# Nanobody variants against an AbrB/MazE/SpoVT family protein

The target is an AbrB/MazE/SpoVT family DNA-binding domain-containing protein from a Candidatus Lokiarchaeota archaeon.

Target sequence: MKDIVFLSVDSSGVLGFSIKQNVLDTLQLKWKELIEIEIFKEYKGQASFVLLRKIRKFGSSFGVSIPKKLVKELNFKKDESLQVDLRKPS

Starting nanobody (VHH), numbered sequentially along the chain: QVQLQESGGGLVQAGGSLRLSCAASGTVIINYDLGWYRQAPGKQREWVAGITTRGSTNYADFVKGRFTISRDNAKNTVFLQMNSLKPEDTAVYYCNRDIGDPYIYIRPWGKGTQVTVSS

The predicted pose of the binder on its target:
Amino acid sequence: MKDIVFLSVDSSGVLGFSIKQNVLDTLQLKWKELIEIEIFKEYKGQASFVLLRKIRKFGSSFGVSIPKKLVKELNFKKDESLQVDLRKPS
Amino acid sequence: QVQLQESGGGLVQAGGSLRLSCAASGTVIINYDLGWYRQAPGKQREWVAGITTRGSTNYADFVKGRFTISRDNAKNTVFLQMNSLKPEDTAVYYCNRDIGDPYIYIRPWGKGTQVTVSS
């Protein structure tokens, strides 16, 4: 499912984004399961890359964190928008 | 753009051998670290072996000593020699860029090649 997400910081200081409940329901995914996230941002010479992340509690909803390695390498910031494609892992 | 075509799979008895090939097009592999991955039904795709641009190799513990990864840059191809095959090696095998992180990867995946090991 293609979407635009906005990066935020949760109460523990972790950068990530919320996933809408209707997206999780459509993908048949729930808390503690893995989600596949294609991020359309240049990385290692490619126009996009894919993350595999565990769905966690994020604020008052569910979401995913961005790995600290990528936050540093790609200079991700709070309130930045990302184009993504959210998928159930195959 | 980049296209990967795996081949060489099949049905083999336990203890047997297979050699998988991965032909790349749309790019030259000389500039990339490459790896083999596998996925059994109902399981997550897992890394099997990797080979660097300089030819250095690394293997998952469950295949170490049985599998050998190699590359032929002139043929734009990477290989996986699989010896002493076990039923638990049954999976679809894929090649891709090895990014050095098992949770980050580049699409697309090829169609893969089925390996079935009978007891």

Every structure and every effect on binding described here is predicted by computation, not measured.

## D101R/Y103V

How do D101R/Y103V, in the binder's CDR3 loop, compare with the starting design, our first baseline?

Prediction: Computed binding goes down sharply. In the baseline, D101 only grazes target K69, while Y103 rests against target L52 and shares a backbone hydrogen bond with it. The variant cannot be placed reliably, so its contacts are unknown. Arginine may be repelled by K69, and valine may cover L52 less well. The baseline stays.

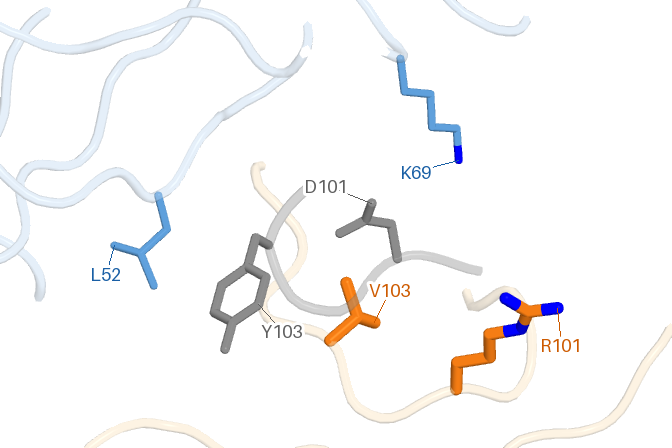
Y103V/D101R laid onto the baseline pose near target L52 and K69, with old side chains in gray, new ones in orange and target residues in blue. In every panel, a dashed line is a polar contact in that particular model; only those that persist from model to model count as bonds in the text.

## R97L/D101W

What happens with R97L/D101W, also in CDR3?

Prediction: The calculation strongly disfavors the pair. Binder R97 hydrogen-bonds to the backbone of target K44, which a leucine side chain cannot do. Tryptophan adds bulk at 101, where aspartate hardly meets the target. Either change could be responsible, and no dependable pose emerges to distinguish them. Neither is kept.

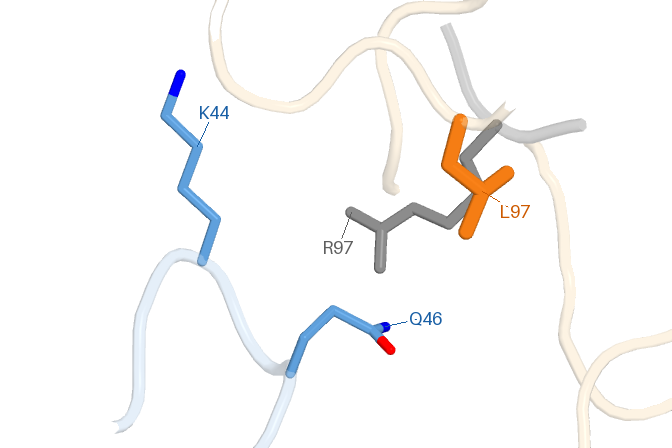
R97L with target K44 and Q46.

## D101Q/Y105A

How does the binder fare with D101Q/Y105A?

Prediction: There is a large drop in computed binding. Binder Y105 lies against E36 and V50 on the target's strands, with a hydrogen bond to E36 and a backbone pairing with V50. Alanine removes the ring and its hydroxyl, which plausibly costs more than neutralizing the peripheral D101. The variant's position is too uncertain to check this, and the starting design remains the baseline.

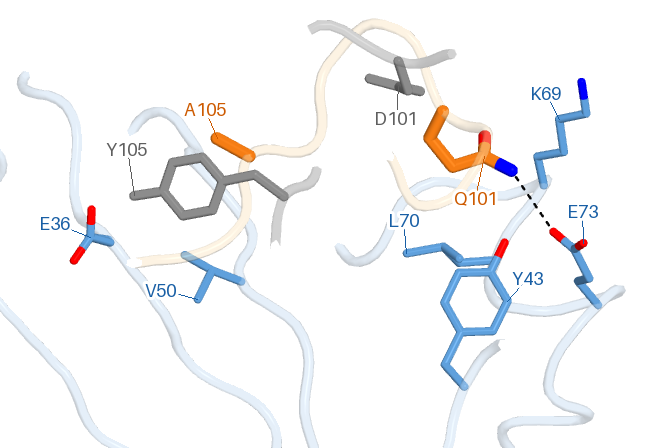
Y105A/D101Q with target E36, Y43, V50, K69, L70 and E73.

## Y105W/I106F

What do the adjacent CDR3 mutations Y105W/I106F do?

Prediction: Computed binding goes up by a large margin. Binder W105 gives up tyrosine's hydrogen bond to target E36 but stays against E36 and V50, retains the backbone pairing with V50, and extends to L52. Next door, binder I106 rests only on target Q46, whereas F106 also reaches Y43, K44 and F49.

The larger rings probably bury enough extra surface to outweigh the lost hydrogen bond, although their separate contributions are unknown. Both mutations enter the baseline.

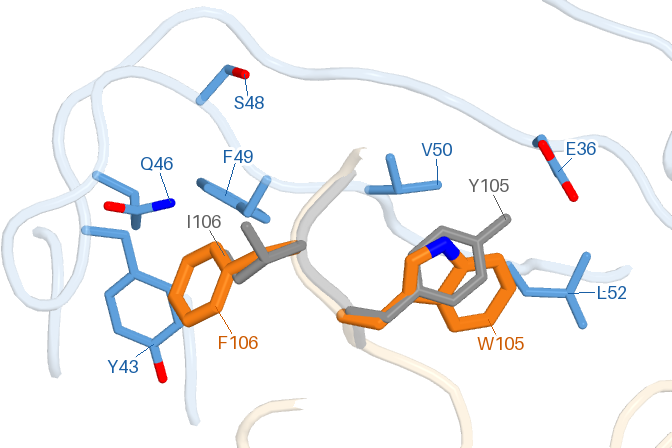
Y105W/I106F with target E36, Y43, Q46, S48, F49, V50 and L52.

## R97H/R107S

How does the new baseline respond to R97H/R107S?

Prediction: This variant is disfavored by the calculation. Binder H97 loses arginine's hydrogen bond to the target K44 backbone and merely brushes Q46. Binder R107, also in CDR3, forms a salt bridge with target E38 and leans on V50 and the like-charged R87, but S107 scarcely reaches any of them. The shorter side chains seem to give up more than they gain by easing repulsion from R87. Both arginines stay.

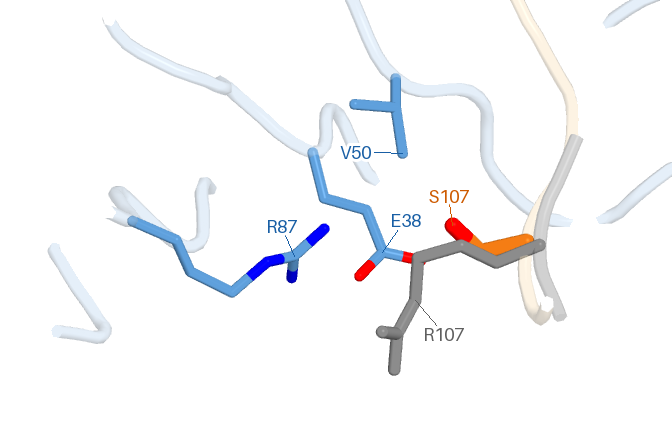
R107S with target E38, V50 and R87.

## I99Y/W105F

What is the effect of I99Y/W105F?

Prediction: Computed binding falls steeply, and the model finds no convincing arrangement of the complex. In the baseline, CDR3 residue I99 sits against Y43 and K44 in a target loop, where tyrosine might be too bulky. Phenylalanine at 105 may span less of target E36, V50 and L52 than tryptophan does. The baseline is unchanged.

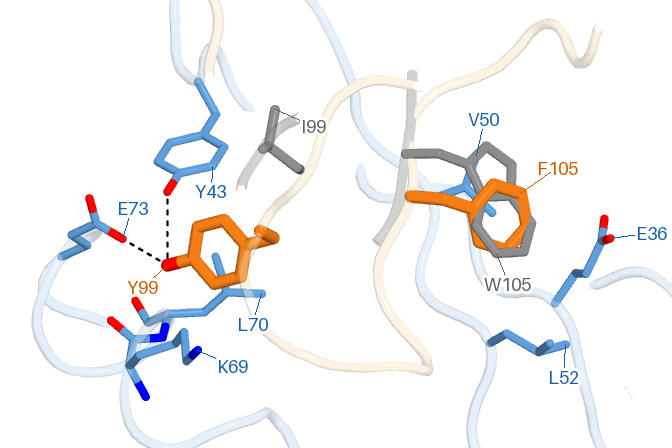
W105F/I99Y with target E36, Y43, V50, L52, K69, L70 and E73.

## I99T/I104L

What follows from I99T/I104L?

Prediction: The pair is favored by the calculation. Binder T99 trades isoleucine's side-chain contact with target Y43 and K44 for a hydrogen bond from its own backbone to K44. Further along CDR3, L104 keeps the contacts of I104 with target L51 and the helix residue L70, and adds Y43 and F49.

Leucine branches farther from the backbone than isoleucine, which may fit this hydrophobic patch better. The smaller threonine may let the loop settle closer. The gain belongs to the pair, and both join the baseline.

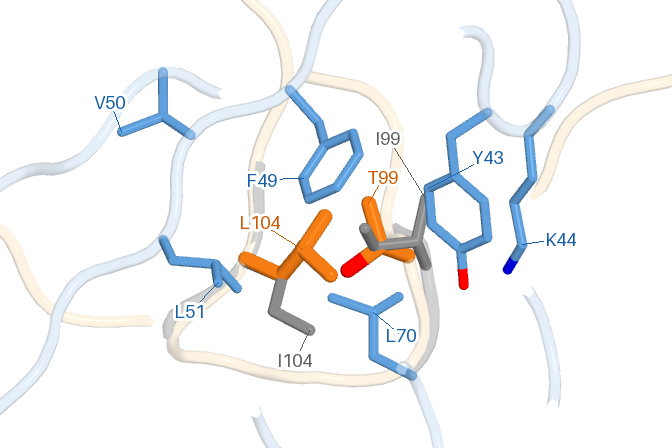
I104L/I99T with target Y43, K44, F49, V50, L51 and L70.

## W105Y/R107L

How does W105Y/R107L compare with this updated baseline?

Prediction: Computed binding goes down. Binder Y105 regains the hydrogen bond to target E36 and holds on to V50, but lacks tryptophan's close packing with E36 and L52. Binder L107 still covers target V50 but cannot form the E38 salt bridge. The backbone hydrogen bond from binder T99 to target K44 also disappears. The restored bond apparently cannot offset these losses, and the variant is set aside.

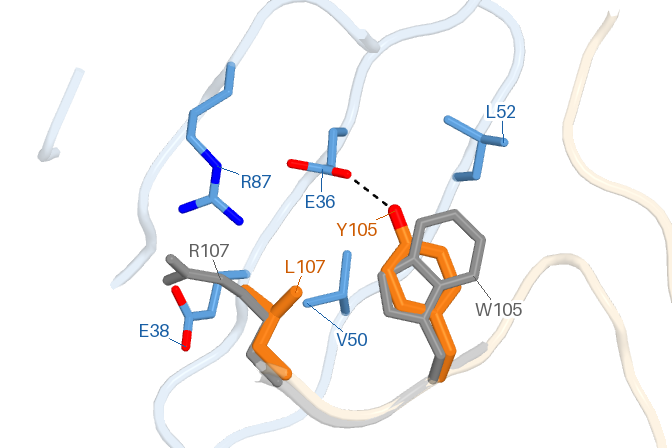
W105Y/R107L with target E36, E38, V50, L52 and R87.

## Y103A/L104A

What does the calculation make of Y103A/L104A?

Prediction: It disfavors them heavily and yields no trustworthy pose. In the baseline, binder Y103 covers target L52, and L104 nestles among target Y43, F49, L51 and L70. Alanines can still make backbone hydrogen bonds but offer little nonpolar surface, so lost packing is the likely cost. Neither mutation is carried forward.

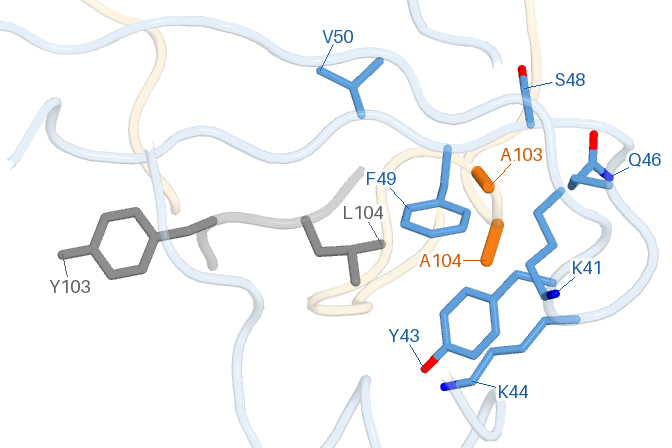
L104A/Y103A laid onto the baseline pose, with target K41, Y43, K44, Q46, S48, F49 and V50.

## L104Y/R107F

Where does L104Y/R107F leave the binder?

Prediction: Computed binding ends up far below the baseline, which is retained. The new contacts cannot be read with any certainty. Tyrosine's rigid ring and hydroxyl may fit poorly where binder L104 meets the hydrophobic patch, and phenylalanine at 107 has no charge to pair with target E38. Aromatic bulk evidently does not help everywhere in this loop.

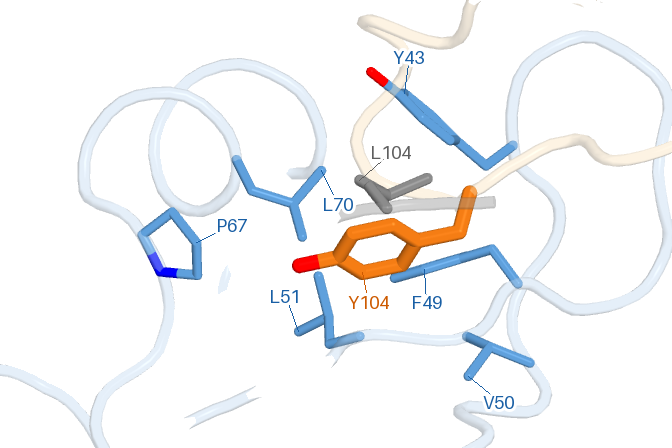
L104Y laid onto the baseline pose, with target Y43, F49, V50, L51, P67 and L70.

## T99S/F106S

What changes with T99S/F106S?

Prediction: The variant is strongly disfavored, with its placement left unresolved. Serine at binder position 99 could in principle keep the backbone hydrogen bond to target K44. At 106, it removes the ring that lies against target Y43, Q46 and F49. That looks like the greater loss, though the pair does not isolate it. The baseline holds.

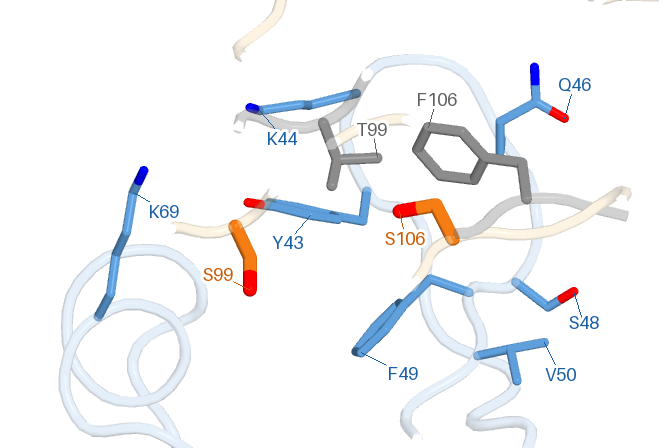
F106S/T99S with target Y43, K44, Q46, S48, F49, V50 and K69.

## T99E/F106Y

How is T99E/F106Y received?

Prediction: Computed binding drops a long way, and no reliable complex is obtained. Glutamate brings length and charge to binder position 99, beside target K44. Tyrosine adds a hydroxyl to the binder ring facing target Y43, Q46 and F49, where it might lack room or a partner. The baseline contacts do not explain so large a drop, and both mutations are discarded.

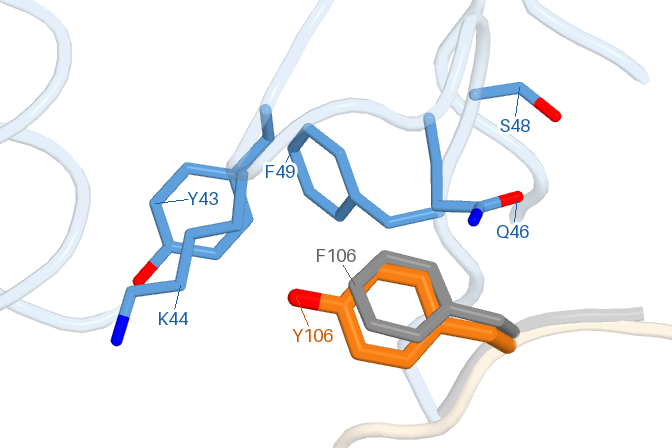
F106Y with target Y43, K44, Q46, S48 and F49.

## R97K/L104R

What comes of R97K/L104R?

Prediction: The calculation weighs heavily against it and settles on no credible pose. Lysine preserves the charge of binder R97 but may not reproduce its hydrogen bond to the target K44 backbone. Arginine at 104 would bring a charge among target Y43, F49, L51 and L70, where burying it is probably costly. The baseline keeps R97 and L104.

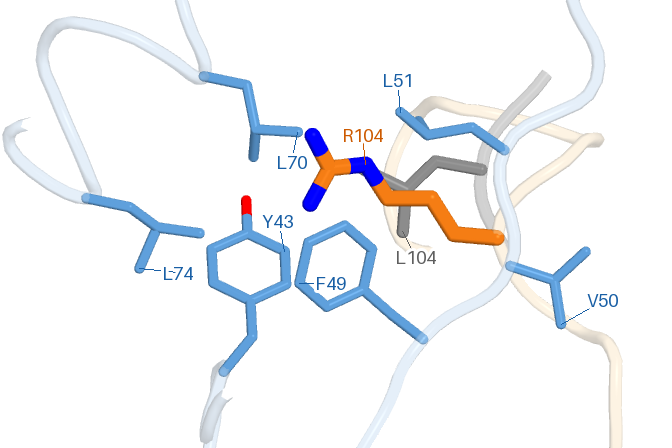
L104R laid onto the baseline pose, with target Y43, F49, V50, L51, L70 and L74.

## L104A/W105Y

How does the combination L104A/W105Y perform?

Prediction: Computed binding goes down substantially. Binder A104 only skims target V50, L51 and L70, leaving leucine's patch largely uncovered. Binder Y105 hydrogen-bonds to target E36 and stays paired with V50, but misses L52. Binder Y103 also loses its packing against L52, while D101 picks up target P67. Thinner hydrophobic contact along the loop is the likely explanation, and the baseline stands.

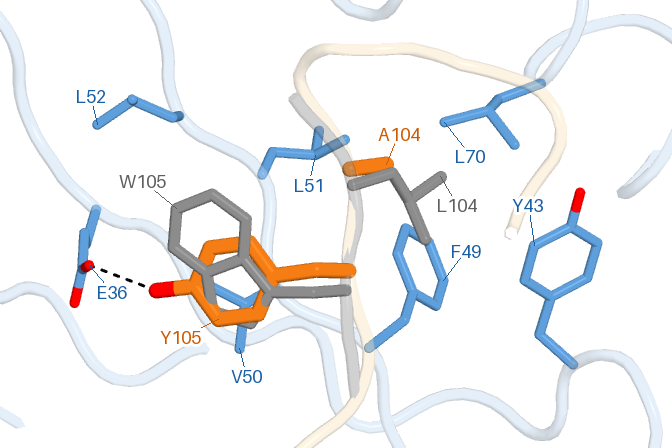
W105Y/L104A with target E36, Y43, F49, V50, L51, L52 and L70.

## Y103L/L104N

What is the result of Y103L/L104N?

Prediction: This pair is markedly disfavored, and its binding geometry is uncertain. Leucine at binder position 103 remains hydrophobic but may not cover target L52 as the ring does. Asparagine at 104 is close to leucine in size, yet its polar amide is probably ill suited to target F49, L51 and L70. Neither is adopted.

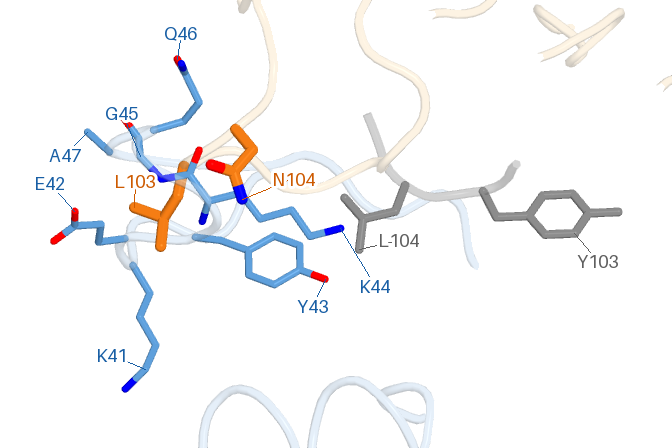
L104N/Y103L laid onto the baseline pose, with target K41, E42, Y43, K44, G45, Q46 and A47.

## T99E/W105F

What does T99E/W105F do to the design?

Prediction: The result is a large fall in computed binding. Binder E99 replaces threonine's backbone hydrogen bond with a salt bridge to target K44. Elsewhere, binder D101 gains a salt bridge to target K69. Binder F105 keeps target E36 and V50, including the backbone pairing, but loses L52, and binder Y103 shifts its packing from L52 to P67.

Salt bridges on a protein's surface compete with water, so they may be poor compensation for uncovering L52. The baseline is retained.

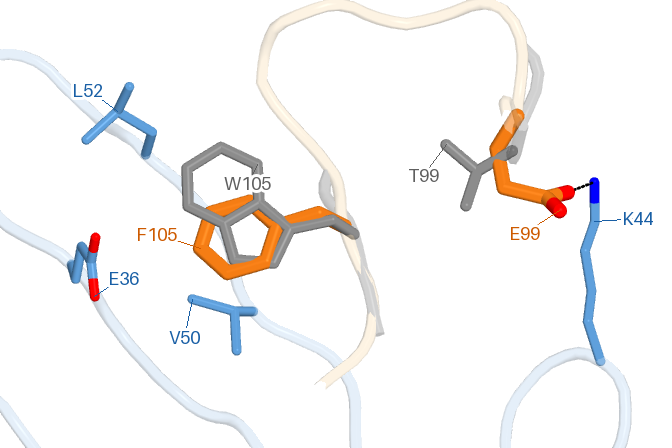
W105F/T99E with target E36, K44, V50 and L52.

## The final design

The best design overall carries I99T/I104L/Y105W/I106F. Its computed binding is far above that of the starting nanobody, and its interface is modelled with confidence.

Final sequence: QVQLQESGGGLVQAGGSLRLSCAASGTVIINYDLGWYRQAPGKQREWVAGITTRGSTNYADFVKGRFTISRDNAKNTVFLQMNSLKPEDTAVYYCNRDTGDPYLWFRPWGKGTQVTVSS

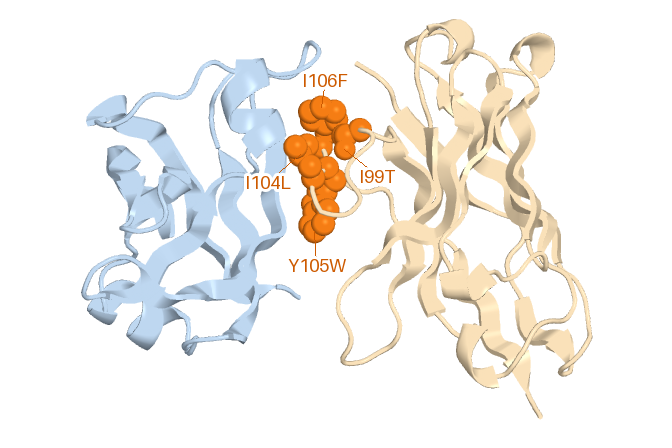
The whole final complex, with the target in pale blue, the binder in pale orange and the side chains that differ from the start as orange spheres.

## What this target wants from a binder

The predictions favor a CDR3 that pairs its backbone with target L52 and V50, through binder positions 103 and 105, and covers the nearby hydrophobic surface. They favor tyrosine at 103 over target L52, leucine at 104 among Y43, F49, L51 and L70, tryptophan at 105 across E36, V50 and L52, and phenylalanine at 106 against Y43, Q46 and F49.

Around this core, the preferred binder has R97 and a compact T99 hydrogen-bonding to target K44, and R107 pairing with target E38 despite the nearby R87. In the binder's framework, Q39 bonds to the backbone of target S90 and Q44 rests on target L34, but neither was varied.

The calculation disfavors variants that shrink the side chains at 103 to 106, put polar, charged or bulkier residues at 104, replace either arginine, or trade coverage of target L52 for extra polar contacts. No variant altering binder D101 is favored either. Because all mutations came in pairs, each single-position preference remains an inference.